Changes to a nanobody against a Streptacidiphilus DUF952 protein

The target is a DUF952 domain-containing protein from Streptacidiphilus, or possibly one domain of it.

Target sequence: MLFHLTPLDAWLEHPDRPYTTPSLALEGFIHCSADEDQALEVANARFRAARGPLMVLLVDEGVLDPPVRWEEAKDGGTYPHVYGPVNRAAVVGMLEVRRDAEGRWASLAVWS

Starting nanobody: EVQLVESGGGLVQAGGSLRLSCVASGITIKNDILAWYRQPPGNERDWVATILLGYAKYADSVKGRFTVSRDNAKNTLYLQMNSLEPEDTATYYCWDSDHRIWGQGTLVTVSS

Computed backbone of the complex, before any changes:
Amino acid sequence: MLFHLTPLDAWLEHPDRPYTTPSLALEGFIHCSADEDQALEVANARFRAARGPLMVLLVDEGVLDPPVRWEEAKDGGTYPHVYGPVNRAAVVGMLEVRRDAEGRWASLAVWS
Amino acid sequence: EVQLVESGGGLVQAGGSLRLSCVASGITIKNDILAWYRQPPGNERDWVATILLGYAKYADSVKGRFTVSRDNAKNTLYLQMNSLEPEDTATYYCWDSDHRIWGQGTLVTVSS
């Protein structure tokens, strides 16, 4: 199970097409995380000032069309990178990232 | 039989308003990602707006003029179109992303 952070409004654009990110065009892959802890670290590093709902897409690697490569980042962590657009059928769930009282991204919750 | 049926299209003068409806049958749409698209004469189908639960995203060209909404009791998606311009002339289609089905379309003509 891969974890992918997205603003909700990015997930809602062009829903008849596979999901893409600016990183796919600029870097050649979509950034994912291995688990909740990696996802929350990325949320605080890259989405701290985000407005509106911030979501984690749960991506089933077994259904995913593009290949996944596990690559080392500058922080020494190993992260899954999706080399292509995400077929929407591979997204099997969605969680909301919740802020704590200090405004930090602190937990994942079932979105309702 | 599963289908989406649009209605409410017609001829309207620039600056006018129309409300489009998309009635679903054979499926329940309340938790689905639903969208409106439009196809101007001689052009490709363009994304207009998407709704999921209480959250909506709009194409820049319609933001502030169009409002997407849903009535779950009537299993119906709506598009309220205000301040219509000739460039809004198109066949409007509804799309259910979860069931991957299109409606038949309803024609909107905006005269100057």

Every structure and binding outcome here is a computational prediction, and none comes from an experiment.

The first mutant makes T50Y and L53W in the binder's CDR2, numbering sequentially along the chain. T50 hydrogen bonds to the backbone of target L12 and rests against L12 and P15, while L53 touches target W111. This variant shows greatly reduced predicted binding and cannot be placed reliably on the target. Tyrosine may be too large for the threonine's place, but either change could be responsible.

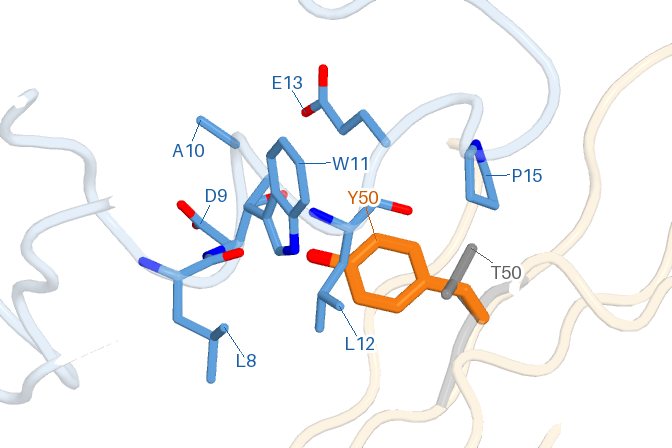
T50Y laid onto the earlier pose, with the old side chain gray, the new one orange and target residues, including L12 and P15, blue. These views use one predicted model apiece and draw its polar contacts as dashes; the text counts only contacts that most of the models share.

The next mutant pairs Y55H with K57Y. Binder Y55 lies against target L8, P53 and W111, and K57 touches target L12 and forms salt bridges with D9 and E13. Predicted recognition of the target is far poorer than in the running best, still the starting design. No dependable complex emerges, plausibly because tyrosine cannot replace the lysine's charge and histidine offers less hydrophobic surface.

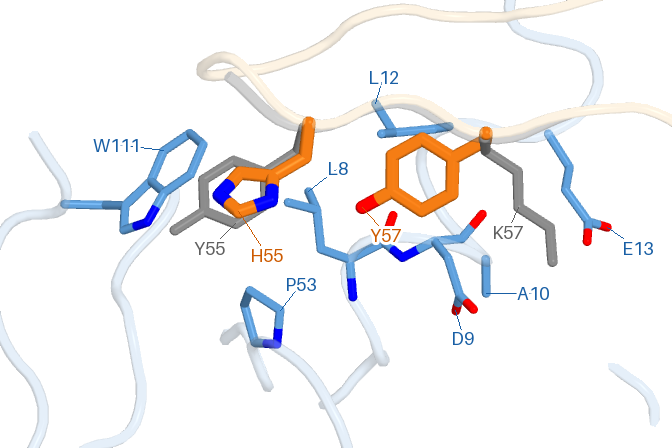
Y55H and K57Y laid onto the earlier pose, near target L8, D9, E13 and W111.

T50Y is then combined with W95F in CDR3, replacing the threonine at the backbone of target L12 and the tryptophan against target D16. Computed affinity falls sharply, and the binding geometry is uncertain. Both mutants containing T50Y fare badly, which casts suspicion on it without isolating it.

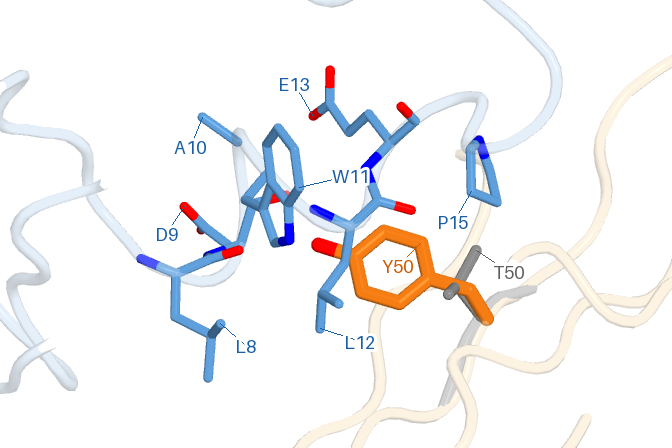
T50Y on the earlier pose, beside target L12 and P15.

L53Y and G54Q alter neighbours in CDR2, where L53 touches target W111 and G54 has no persistent contact. The binder is predicted to hold the target more tightly. Y53 reaches target S112 as well as W111, Q54 finds no steady partner, and binder L52 loses touch with W111. The broader ring may cover the target's C-terminal end better, though the glutamine could also matter. Both changes are carried forward.

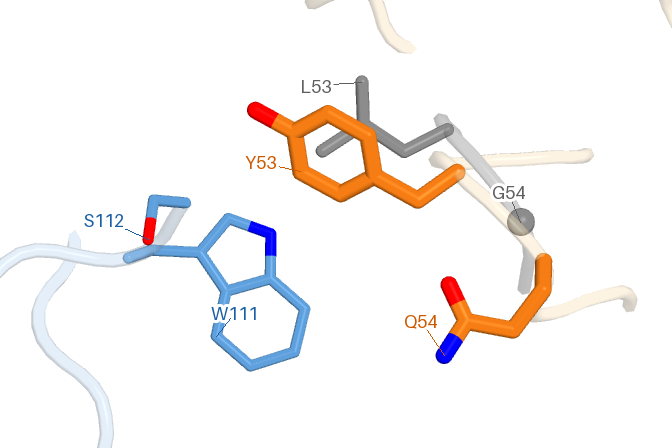
L53Y and G54Q beside target W111 and S112.

K57Y now comes alone, replacing the lysine paired with target D9 and E13. The variant shows much weaker predicted binding than the running best, with no trustworthy placement. This change is therefore damaging by itself, probably because a flexible, positive side chain suits these acidic residues better than a neutral ring.

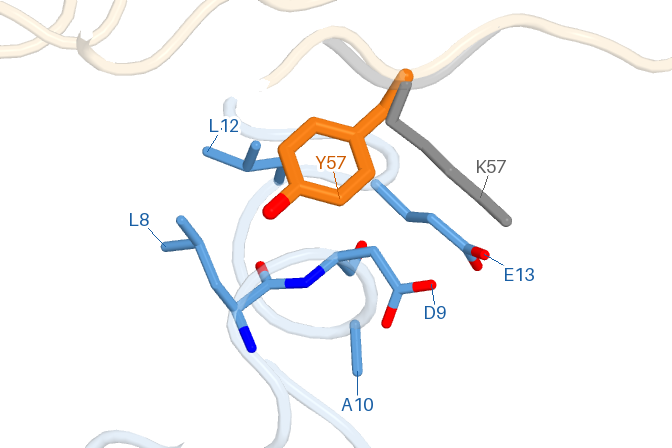
K57Y laid onto the earlier pose, near target D9, L12 and E13.

I33M changes a CDR1 residue that, in the running best, touches target W11 and L12. Modelled recognition improves. M33 keeps those contacts and adds target P15, while binder L52 regains target W111 and binder K57 regains target L12. Longer and unbranched, methionine seems to follow this hydrophobic surface more closely than isoleucine. It joins the running best.

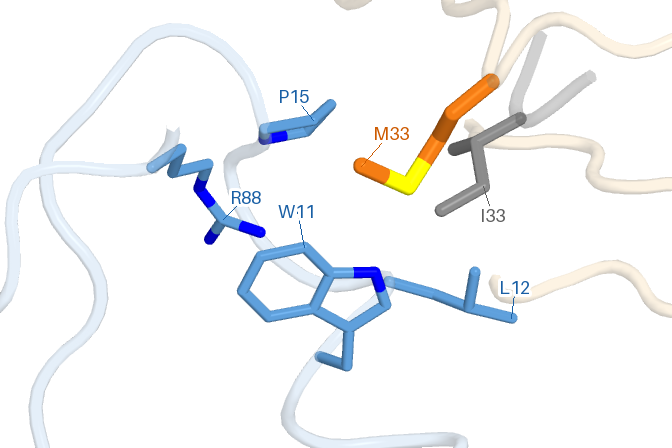
I33M among target W11, L12, P15 and R88.

L52G and Y55R replace a leucine against target L12 and W111 and a tyrosine against target L8, P53 and W111. The binder is expected to bind far less tightly, and its position is unresolved. Removing one hydrophobic side chain and putting a charge in place of another probably leaves this nonpolar patch poorly covered.

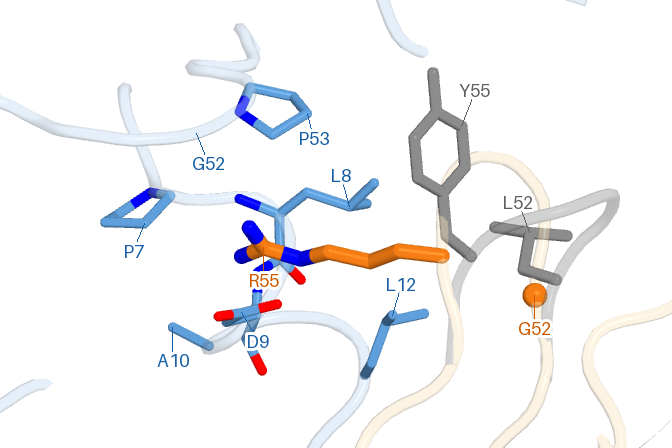
L52G and Y55R on the earlier pose, near target L8, L12 and P53.

L52Y exchanges the same leucine, between target L12 and W111, for a large aromatic residue. The variant shows greatly reduced binding in the prediction. Y52 nevertheless keeps both partners and adds target M94, so the contacts do not explain the loss.

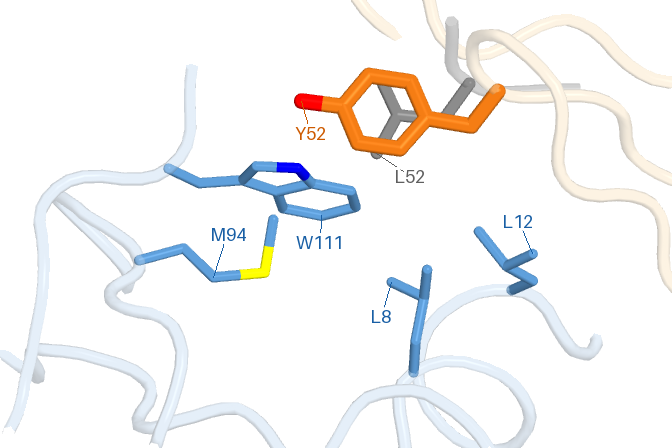
L52Y with target L8, L12, M94 and W111.

Y53R replaces the ring lying against target W111 and S112. Predicted recognition is about equal to that of the running best. R53 touches the same residues and hydrogen bonds to their backbones, which may compensate for the lost ring. Y53 is retained.

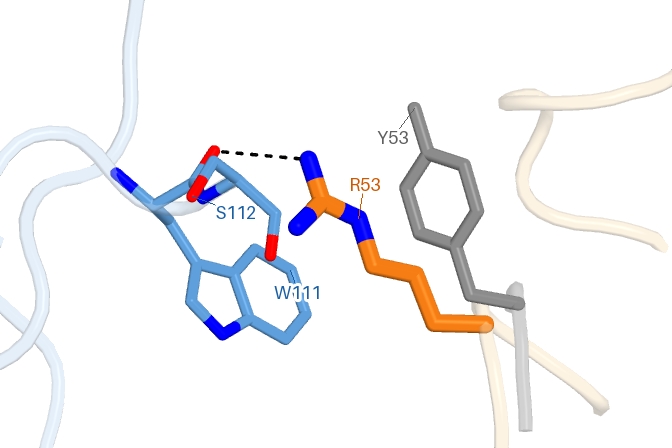
Y53R next to target W111 and S112.

A35L enlarges a CDR1 residue whose methyl group meets target P15. Computed affinity falls steeply, and no reliable binding mode is found. The likely reason is that the proline sits too close to the binder to leave room for leucine.

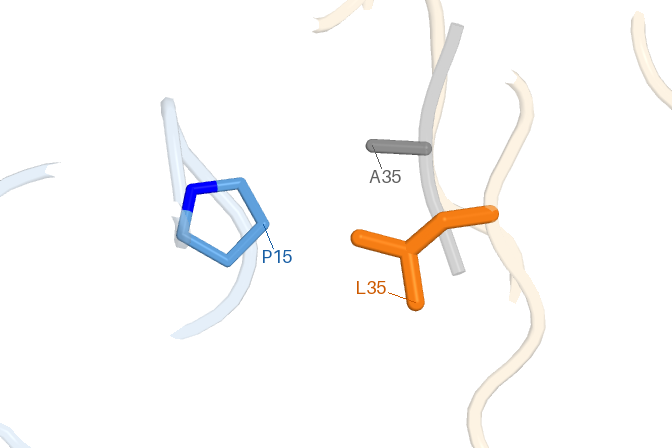
A35L beside target P15.

Y53N comes with S97A. Binder Y53 contacts target W111 and S112, and S97, in CDR3, hydrogen bonds to the backbone of target P15. The binder is predicted to bind much less tightly, with no clear placement. Alanine lacks a hydroxyl and asparagine has less surface than tyrosine, and either loss could account for this.

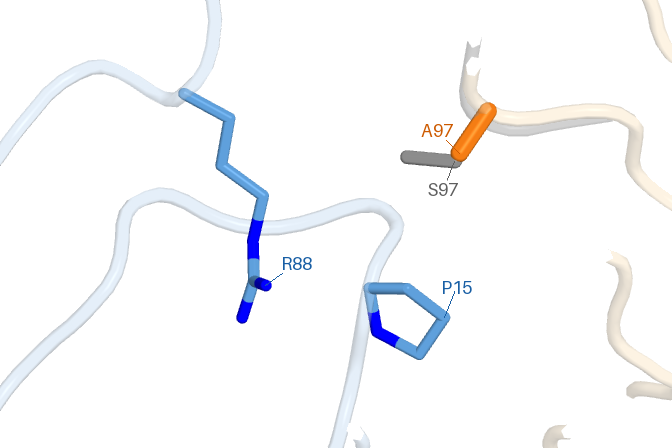
S97A laid onto the earlier pose, near target P15 and R88.

Y53M and S97L put hydrophobic side chains at the same positions, facing the target's C-terminal end and P15 backbone respectively. This variant also shows far weaker predicted binding, and its contacts cannot be assigned. Losing the small polar serine may be the common cause, but position 53 changes in both mutants too.

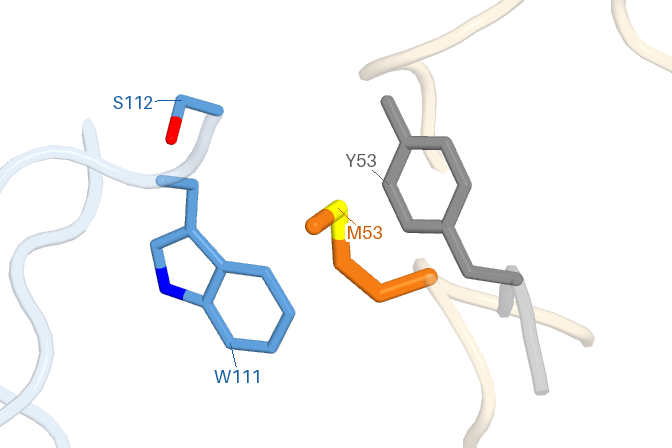
Y53M near target W111 and S112.

L52V shortens the leucine against target L12 and W111, and R100Y changes a CDR3 residue with no lasting contact. Modelled recognition is much poorer than in the running best. V52 keeps the leucine's partners, Y100 only grazes target A89, and binder S97 loses its hydrogen bond to target P15. That loss fits a role for the serine, though which change causes it is unclear.

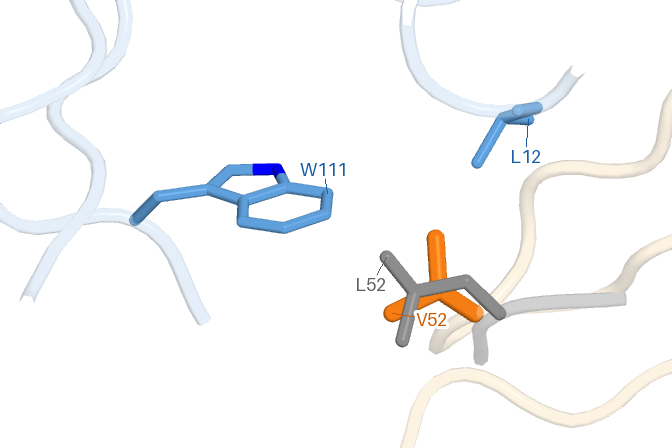
L52V with target L12 and W111.

Y55V puts a small branched residue in place of the tyrosine against target L8, P53 and W111. Computed affinity drops sharply, and the binder has no well-defined position. Valine is probably too short to span this patch as the ring does.

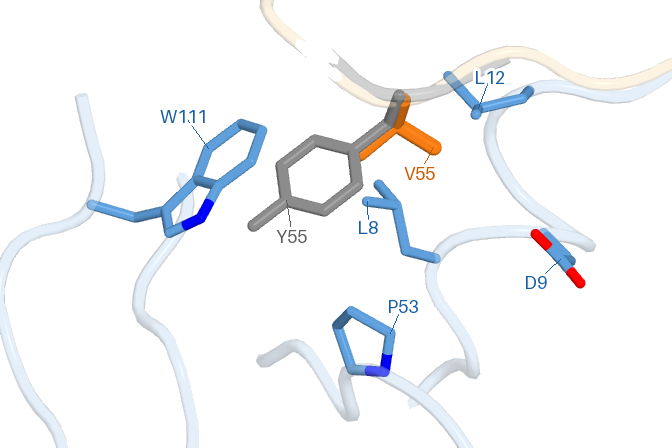
Y55V laid onto the earlier pose, near target L8, P53 and W111.

L52H and R100E replace the leucine at target L12 and W111 and the arginine without a steady partner. In the prediction, the binder holds the target more tightly. H52 hydrogen bonds to target W11 and lies against W11 and M94, while E100 makes no persistent contact. The interface also shifts: binder M33 gains target R88, Y37 gains target P15 and Y53 gains target M94, while binder W47 leaves target E13 and H14 and binder Y55 leaves target P53. A compact ring able to hydrogen bond may fit position 52 better than leucine or the bulkier tyrosine, but the charge reversal at 100 could contribute. Both changes are carried forward.

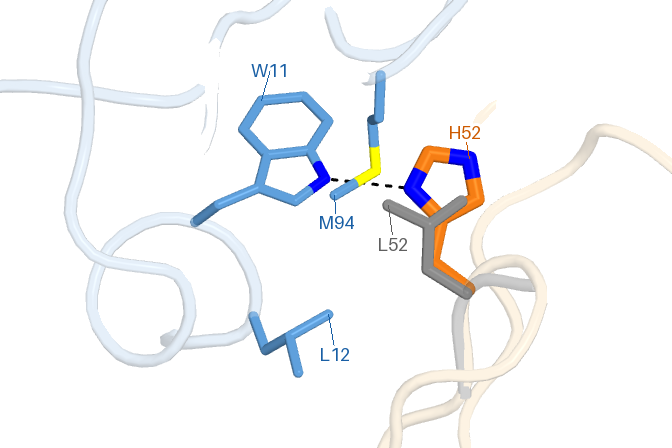
L52H near target W11, L12 and M94, with the old binder laid onto the new pose.

M33P and Y55R come next. Binder M33 touches target W11, L12, P15 and R88, and Y55 now sits against target L8, M55, M94 and W111 and hydrogen bonds to target E96. The variant shows greatly reduced predicted binding, and no credible complex results. Proline lacks methionine's reach and may distort CDR1, while arginine may suit the tyrosine's largely hydrophobic surroundings poorly.

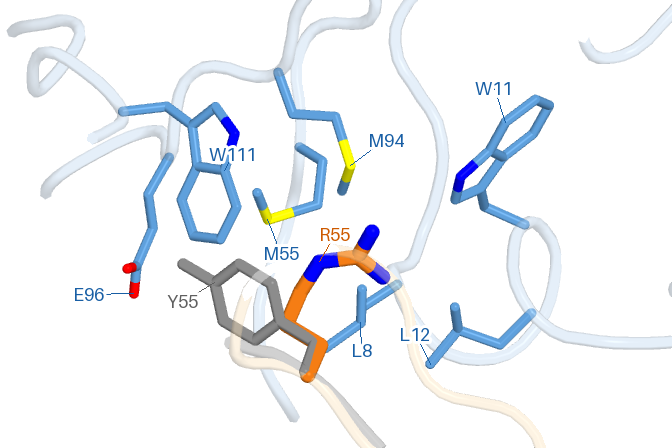
Y55R laid onto the earlier pose, near target L8, M55, M94, E96 and W111.

Y55G and A56G remove that same tyrosine side chain and the neighbouring methyl group, which just brushes target L12. Modelled recognition is far poorer than in the running best. G55 only skims target L8, L12 and W111, and G56 skims D9 and L12. Binder Y53 trades target M94 for S112 and W47 regains target E13, while Y37 and S97 lose target P15 and R88 respectively. The missing ring and a looser loop could both contribute.

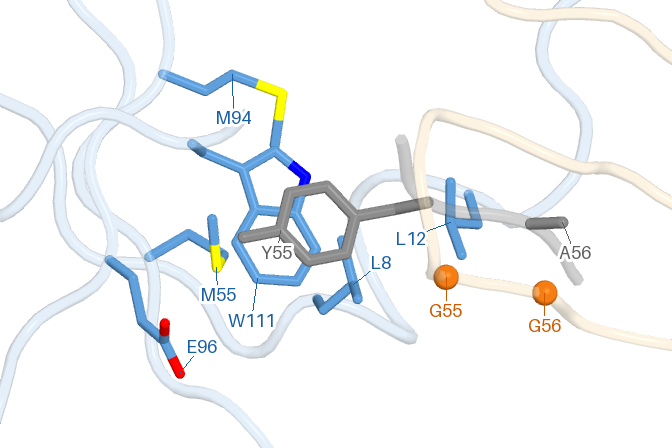
Y55G and A56G with target L8, L12, M94, E96 and W111.

Y53H puts a smaller ring where the tyrosine now rests on target M94. Predicted affinity falls steeply. H53 instead touches target W111 and S112 and hydrogen bonds to the S112 backbone. Binder W47 and H52 pick up contacts, but M33 loses target R88, and Y37 and T50 both lose target P15. The binder may be tilting away from the proline, at a cost the new contacts do not repay.

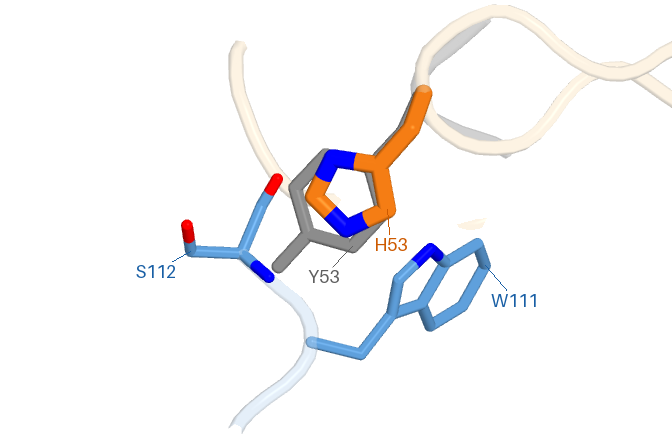
Y53H beside target W111 and S112, with the old binder laid onto the new pose.

Y55I replaces the tyrosine that touches target L8, M55, M94 and W111 and hydrogen bonds to E96. The binder is expected to bind far less tightly. I55 meets target L8, L12 and W111 but misses M55, M94 and E96, while binder H52 loses target M94 and binder Q54 loses target W111. Hydrophobicity alone seems insufficient without the tyrosine's reach and hydroxyl.

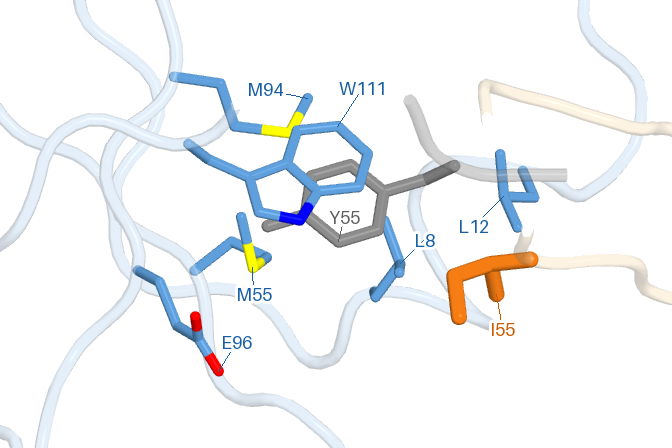
Y55I with target L8, L12, M55, M94, E96 and W111.

The best design overall carries I33M, L52H, L53Y, G54Q and R100E, and is predicted to bind far better than the start, with a confidently modelled interface.

Final nanobody: EVQLVESGGGLVQAGGSLRLSCVASGITIKNDMLAWYRQPPGNERDWVATIHYQYAKYADSVKGRFTVSRDNAKNTLYLQMNSLEPEDTATYYCWDSDHEIWGQGTLVTVSS

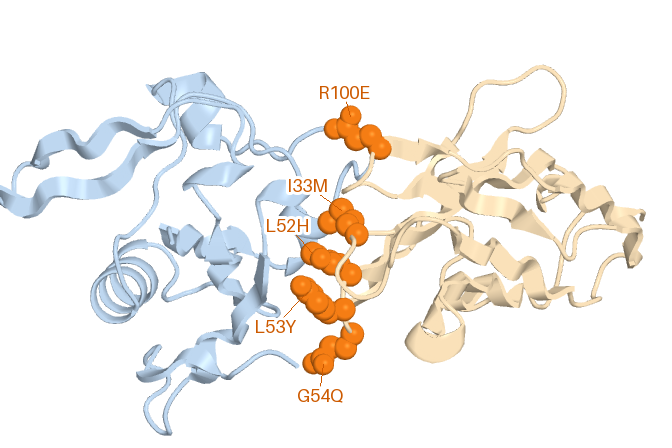
The whole final complex, with the target pale blue, the binder pale orange and the side chains that differ from the start as orange spheres.

The predictions favor a binder that covers the target's hydrophobic L8, W11, L12, M94 and W111 while fitting closely around P15 and D16. Binder position 55 is best left as tyrosine, with its ring on that patch and a hydrogen bond to target E96; valine and isoleucine each fare badly there. Flexible methionine is preferred to isoleucine at 33. Histidine at 52, bonding to target W11, is favored together with E100, whereas tyrosine at 52 is not. Position 53 accepts a long side chain, tyrosine or, in the earlier L52 background, arginine, but not histidine. Lysine at 57, beside target D9, is much preferred to tyrosine.

Around target P15, the predictions favor keeping binder A35 small and, less certainly because they never change alone, keeping the hydrogen-bonding T50, W95 and S97. Framework Y37 hydrogen bonds to target D16 but is untested. The changes to avoid, as modelled, are added bulk beside the proline, loss of the positive side chain at 57 and removal of the tyrosine at 55.